The surface covered by the binder on phytanoyl-CoA dioxygenase from Actinomycetes consists of an exposed β-strand edge, a largely hydrophobic sheet face beside it, and the surrounding loops. The 65-residue minibinder pairs its second strand with that edge and lays its helix across the face. All structures and binding effects described here are computed, and none has been measured in a laboratory.

Target sequence: MTAAALARPVRAMLGRDVCVENSFLIIKWPGAEFVVPPHQDGIDDRIELDPARAVSCWVAISDADATSGCLEVVVGSHARYLPFEPESVAGQPGRGRGLTIAHEYVTRMVFDPVPLTAGQAVLFDVRLVHRSHSNTGPMPRIGLNIRYTTPDGFRRGTPTGRSGWMPLALP

Starting binder sequence: GIKAGVAHVTTPRAKFDVPIFFNPTGQTPEEIRRTVDEASRGYTEIYLAQVPDAEIEFHFDDDLQ

Predicted structure:
Amino acid sequence: MTAAALARPVRAMLGRDVCVENSFLIIKWPGAEFVVPPHQDGIDDRIELDPARAVSCWVAISDADATSGCLEVVVGSHARYLPFEPESVAGQPGRGRGLTIAHEYVTRMVFDPVPLTAGQAVLFDVRLVHRSHSNTGPMPRIGLNIRYTTPDGFRRGTPTGRSGWMPLALP
Amino acid sequence: GIKAGVAHVTTPRAKFDVPIFFNPTGQTPEEIRRTVDEASRGYTEIYLAQVPDAEIEFHFDDDLQ
């Protein structure tokens, strides 16, 4: 689907009273090492989202393919939350903690690339396991993550203090 | 170079921040600026399609040239 058309499907899934739980923008430069390890958007050390009341969105602001570090998913991995652990980050002191799905589960996973052209978006269950590799292509890759939830969509935790609770006026 | 930025989004109902993560390696300041401008435009289009009354202000680390 196109990113300009996100409001309607999000409203259909979650209703009109929808909030952004979290959002961030990542630029992957050609030749830079920038790996996003396997994870599920709906769970970390601070929060757990109810999968029936939340949905993740990934938007290709620029073209994203397997060479440029597009989203890669484990088809059928949306049935449950899996254990996670701190990512090993060698030589990078002072960076915030990264979390990854526990190694014993990852070794059995098959990741399929989800290539998108600029302006396309994908909506997925907050339990879907996904990752992205570094960009080894010639052009920058620009991706936007948006996590939508209803006001009562937290099983554990609360909306982040940085972003606050952000209701959207979905038409 | 530029390693991080933030978009401040203001609507009639709330304010929130969207982190921008990037770690350039070997890019010129002009290459960085061009890509950051593309990201800013794309982000703005997506949010304005959902929240037409939003005001969006981008801020990057001081080394943006």

Each candidate makes substitutions in the reference, meaning the best binder so far, and is compared with it. Substitutions carry forward only when their candidate becomes the reference.

The first candidate has leucine in place of both Phe16 and Ile20, valine in place of Phe22 and aspartate in place of Thr25. Predicted affinity is much higher, and it becomes the reference. On the binder's second strand, Leu16 keeps the contact with target Met166 and adds Val20 and Gly164, while Leu20 reaches target Ile27 as well as Leu25. Binder Val22 and the loop residue Asp25 keep their predecessors' partners, and nearby Asn23 gains a hydrogen bond to the backbone of target Trp29. The strand may fit more closely, but no single substitution can take the credit.

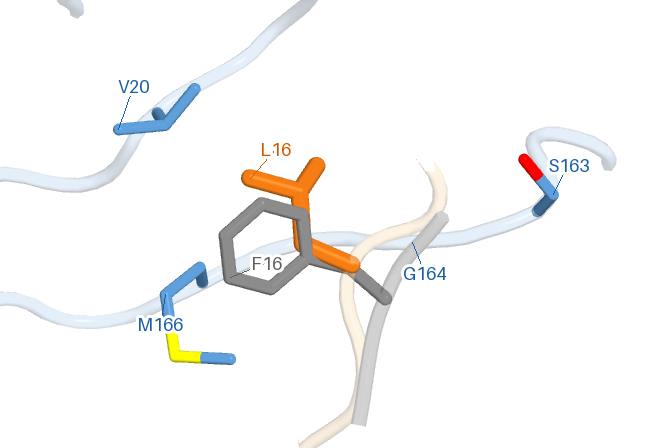
Leucine (orange) in place of binder Phe16 (gray), with target Val20, Ser163, Gly164 and Met166 in blue. Dashes in these pictures mark polar contacts in a single prediction; the text goes by what most predictions agree on, which may be fewer bonds.

With methionine in place of Gly1, glutamate in place of Lys15, isoleucine in place of Leu20 and phenylalanine in place of Val22, predicted affinity is much lower. Binder Glu15 and Asp17 form salt bridges with target Arg162. However, binder position 20 loses target Ile27, and binder Asn23 loses its hydrogen bonds to the target backbone at Trp29 and Ala32. Exposed charge pairs may be poor compensation for a loosened loop.

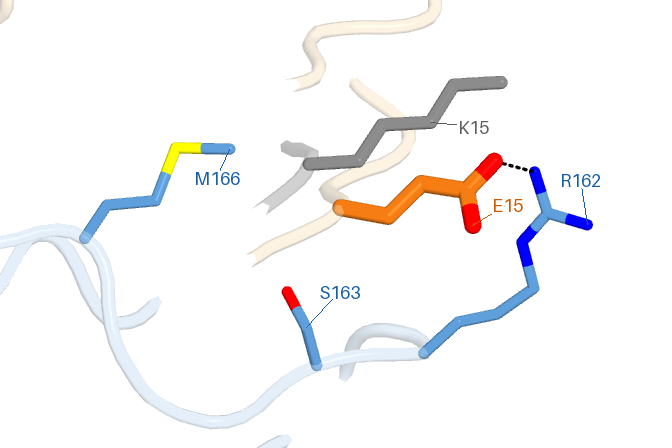
Glutamate in place of binder Lys15, with target Arg162, Ser163 and Met166.

Serine in place of Ile2, leucine in place of Lys3, threonine in place of Ile32 and tyrosine in place of Ala39 are together expected to reduce affinity. Positions 2 and 3 make no lasting target contact before or after. On the binder helix, Thr32 gives up isoleucine's contact with target Trp29, while Tyr39 extends beyond target Ile142 to Ile61 and Ser62. Either lost hydrophobic cover or added bulk beneath the helix could be responsible.

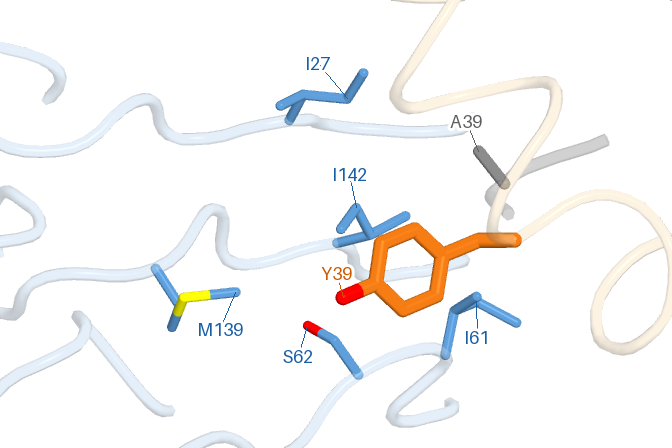
Tyrosine in place of binder Ala39, with target Ile27, Ile61, Ser62 and Ile142.

Isoleucine in place of Gln27 is predicted to impair binding severely. Both side chains rest against target Trp29 from the loop preceding the binder helix. Contacts shift elsewhere, with some gains, but binder Asp25 loses target Ala32 and binder Phe58 loses target Leu25. A β-branched residue may reshape this loop, although the local contacts do not explain so large an effect.

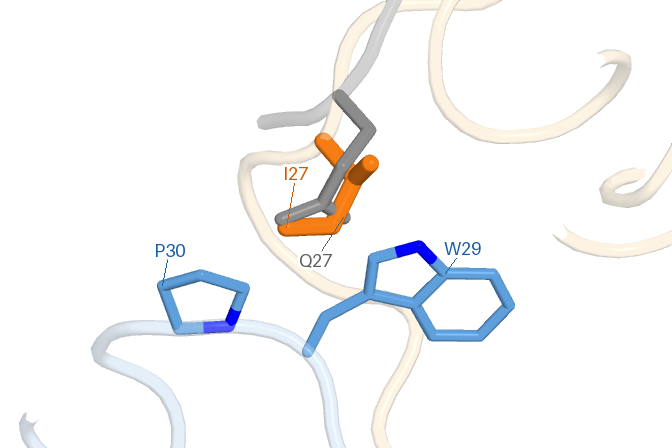
Isoleucine in place of binder Gln27, with target Trp29 and Pro30.

Phenylalanine in place of Tyr43 is expected to enhance affinity, and this candidate becomes the reference. From the binder helix, tyrosine touches target Leu25, whereas phenylalanine touches both Leu25 and Leu144. The only chemical difference is a hydroxyl group, which is costly to bury without a hydrogen-bond partner. Removing it probably lets the ring settle between the two leucines.

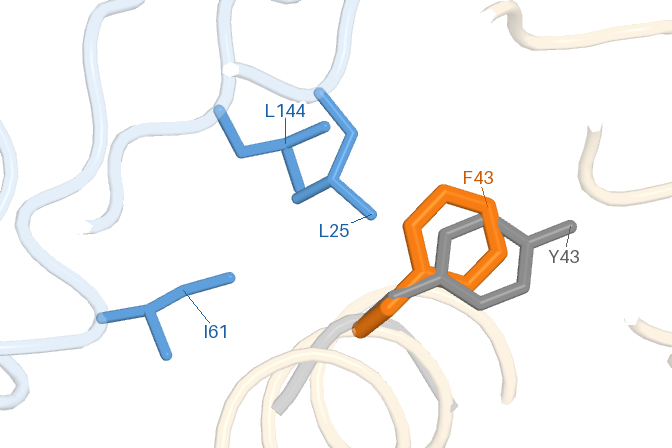
Phenylalanine in place of binder Tyr43, with target Leu25, Ile61 and Leu144.

The next candidate puts glutamate in place of Pro19, isoleucine in place of Leu20, tyrosine in place of Phe43 and phenylalanine in place of Tyr47. Its predicted affinity is lower. Binder Glu19 preserves the backbone pairing with target Leu25, but Ile20 loses target Ile26 and Ile27, Tyr43 loses target Leu25, and Phe47 cannot hydrogen-bond to target Ser23. The restored hydroxyl at position 43 is a likely contributor, given the preceding comparison.

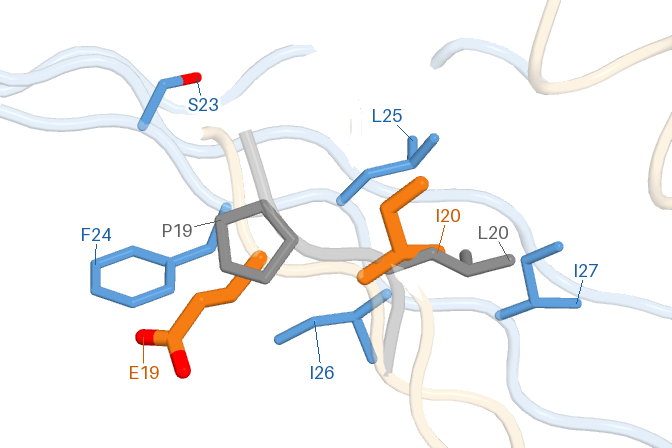
Glutamate in place of binder Pro19 and isoleucine in place of Leu20, with target Ser23 through Ile27.

Methionine in place of both Leu20 and Asp25, isoleucine in place of Gln27 and tyrosine in place of Glu31 are predicted to impair binding. Binder Tyr31 gains contact with target Pro140 and a hydrogen bond to the backbone of Pro138. Meanwhile, binder Met20 loses target Ile26, and Met25 lacks aspartate's hydrogen bond to target Trp29. Isoleucine at binder position 27, already unfavorable alone, may account for part of the decline.

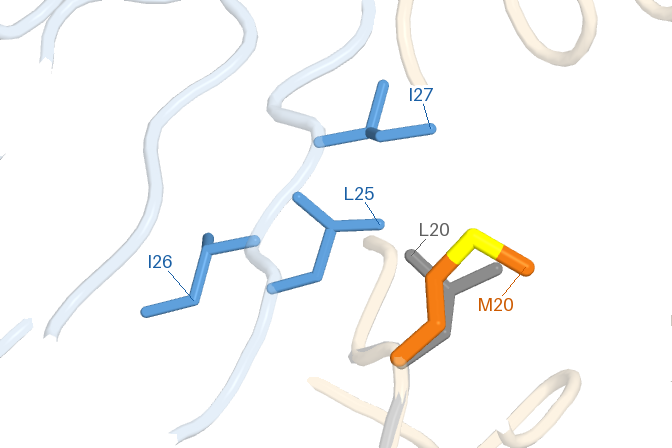
Methionine in place of binder Leu20, with target Leu25, Ile26 and Ile27.

Glutamate in place of Ala39 makes predicted affinity much lower. The position still touches target Ile142, but along the binder helix Ile32 loses target Trp29 and Thr35 loses target Ile27. A longer, charged side chain facing this hydrophobic sheet probably displaces the helix. The earlier candidate with tyrosine here is also consistent with limited room.

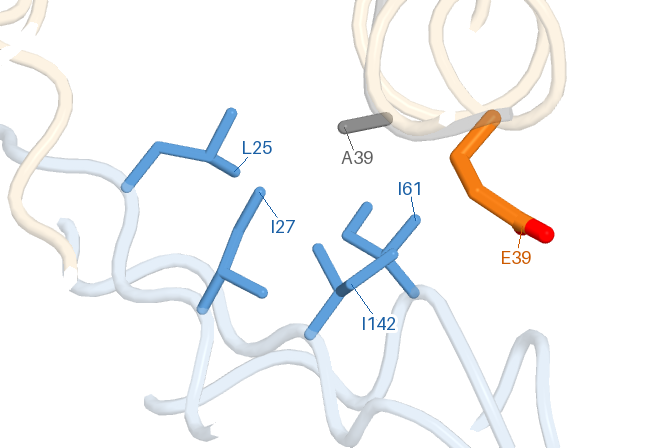
Glutamate in place of binder Ala39, with target Leu25, Ile27, Ile61 and Ile142.

Another candidate combines alanine in place of Lys15, methionine in place of Phe21, glutamate in place of Tyr47 and tyrosine in place of Pro52. The set is expected to reduce affinity greatly. The binder cannot be placed reliably on the target, so its new contacts are unknown. In the reference, Lys15 and Pro52 only graze the target, whereas Phe21 lies against target Phe24 and Tyr47 against target Leu144 and Ile146. Losing both rings, one to a charged group, is a plausible cause.

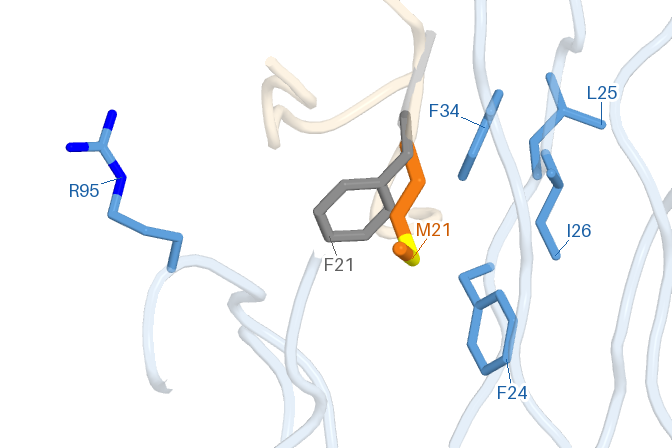
Methionine in place of binder Phe21, with target Phe24, Leu25, Ile26 and Phe34.

With threonine in place of Asn23, aspartate in place of Glu38, valine in place of Phe43 and arginine in place of Ala49, predicted affinity is far lower. Binder Asn23 nestles among target Lys28, Trp29, Ala32 and Phe34 and hydrogen-bonds to that loop's backbone; threonine retains only Phe34. On the binder helix, the shorter Asp38 loses target Ile142, Val43 keeps both leucine partners, and Arg49 settles against target Ala4. The missing asparagine amide may matter most, though it is not tested alone.

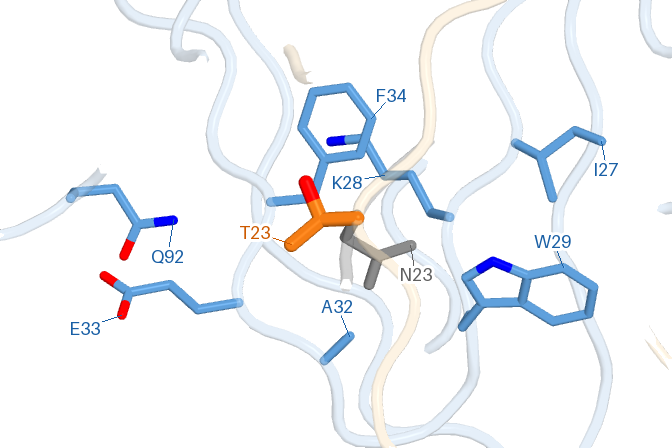
Threonine in place of binder Asn23, with target Lys28, Trp29, Ala32 and Phe34.

Valine in place of Ile46 leaves predicted affinity about the same, so the reference stands. The smaller helix residue keeps target Leu144 but no longer reaches Ala3, Val59 or Ile61. Those additional contacts appear to contribute little.

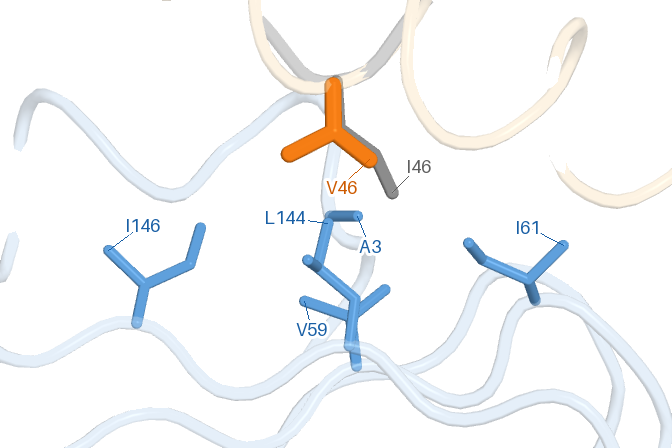
Valine in place of binder Ile46, with target Ala3, Val59, Ile61 and Leu144.

Isoleucine in place of Leu20, on its own, is predicted to have little effect on binding. It holds target Leu25 while letting go of Ile26 and Ile27. Either isomer seems to serve, which suggests that the earlier outcomes involving this exchange owe more to the accompanying substitutions.

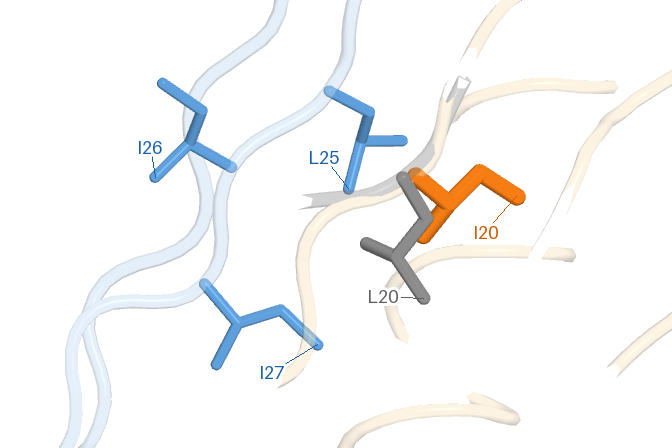
Isoleucine in place of binder Leu20, with target Leu25, Ile26 and Ile27.

With phenylalanine in place of Glu38, expected affinity is essentially unchanged. The ring keeps the contact with target Ile142 and adds Ile61, while binder Phe43 loses target Leu25. A gain at one point on the helix may be offset at another.

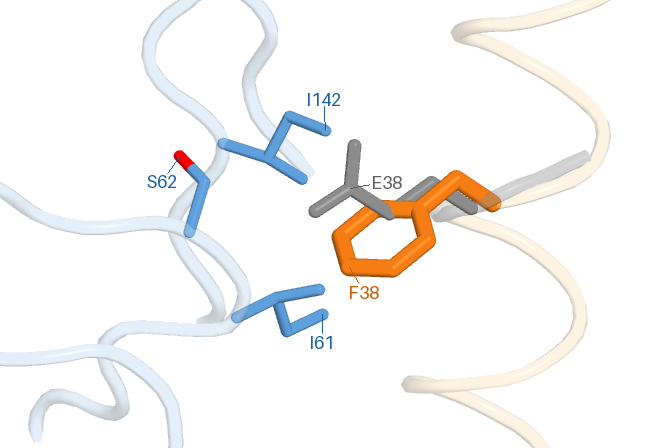
Phenylalanine in place of binder Glu38, with target Ile61, Ser62 and Ile142.

Tyrosine in place of Gly1, histidine in place of Asp17, leucine in place of Ile46 and isoleucine in place of Tyr47 are predicted to impair binding sharply. Binder Tyr1 rests on target Phe34, but His17 loses the backbone hydrogen bond to target Ser163, and Leu46 loses target Val59 and Ile61. Binder Ile47 makes no lasting contact, and nearby Gln50 loses its packing against target Tyr148 and its backbone bond to Ala169. Without a ring at position 47, this end of the helix may be poorly anchored.

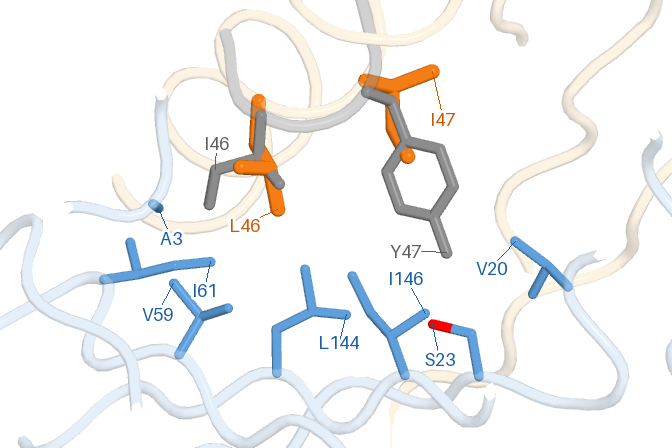
Leucine in place of binder Ile46 and isoleucine in place of Tyr47, with target Ala3, Ser23, Leu144 and Ile146.

A candidate with histidine in place of Lys15, serine in place of Leu16, phenylalanine in place of Ile46 and tyrosine in place of Gln50 has lower predicted affinity. Binder position 15 stays peripheral, while Ser16 hydrogen-bonds to the backbone of target Ser163 but loses Val20 and Gly164. Both new aromatic residues on the helix reach target Leu6, yet the hydrogen bonds from binder position 50 to target Tyr148 and Ala169 disappear, as does that from binder Tyr47 to target Ser23. The new contacts apparently fail to repay these losses.

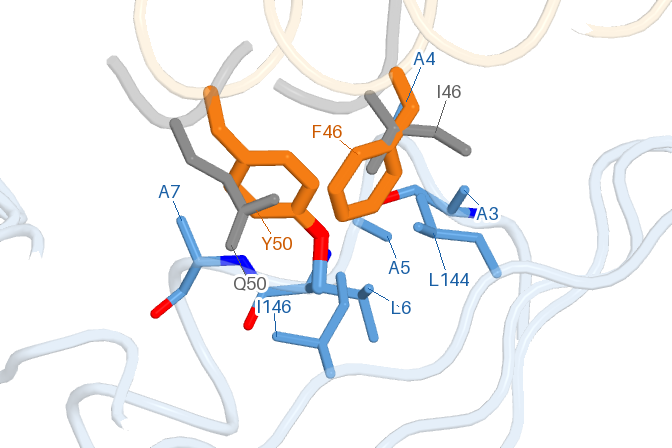
Phenylalanine in place of binder Ile46 and tyrosine in place of Gln50, with target Ala3, Leu6, Ala7 and Leu144.

Phenylalanine in place of Tyr47 is expected to leave affinity much as it is. The hydrogen bond to target Ser23 goes, and the ring keeps target Leu144 while trading Ile146 for Val20. Set beside the candidates carrying glutamate or isoleucine here, this suggests that the ring matters more than its hydroxyl.

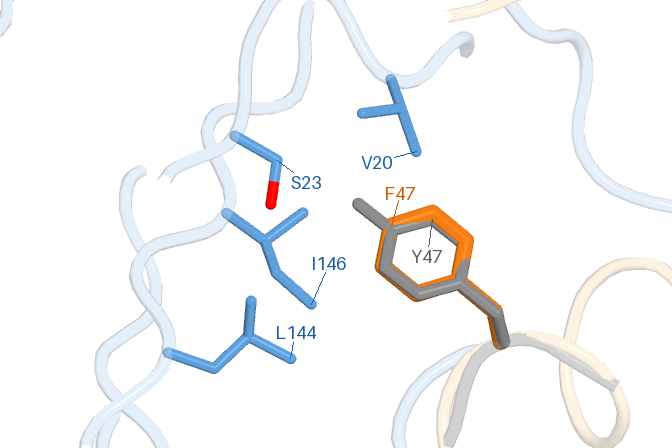
Phenylalanine in place of binder Tyr47, with target Val20, Ser23, Leu144 and Ile146.

The best design overall is the fifth candidate, which differs from the start by Leu16, Leu20, Val22, Asp25 and Phe43. Its predicted affinity is much higher than the starting binder's, and its interface is modelled with confidence.

Final binder sequence: GIKAGVAHVTTPRAKLDVPLFVNPDGQTPEEIRRTVDEASRGFTEIYLAQVPDAEIEFHFDDDLQ

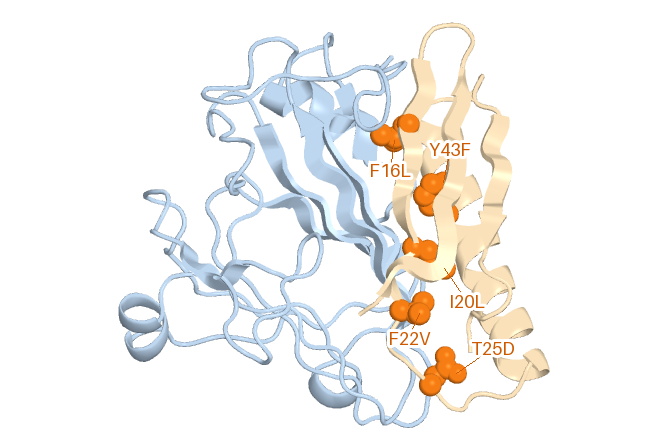
The final complex, with the target pale blue, the binder pale orange and side chains that differ from the start as orange spheres.

Against this target, the predictions favor a binder strand whose backbone at positions 19 and 21 pairs with target Leu25 and Ile27, supported by hydrophobic side chains. The best design has leucine at 16 against target Val20 and Met166 and phenylalanine at 21 against target Phe24, while position 20 accepts leucine or isoleucine. In the following binder loop, they favor polar Asn23, Asp25 and Gln27 around target Trp29, although only Gln27 is tested alone.

On the binder helix, the predictions favor a small alanine at 39, phenylalanine over tyrosine at 43 between target Leu25 and Leu144, and an aromatic ring at 47, with Ile32 and the hydrogen-bonding Gln50 probably worth keeping. Position 38 tolerates glutamate or phenylalanine, and 46 isoleucine or valine. The clearest things to avoid are glutamate at 39 and isoleucine at 27. The combined substitutions also caution against bulk at 39, losing the ring at 47, and disturbing the hydrogen bonds of binder Asn23.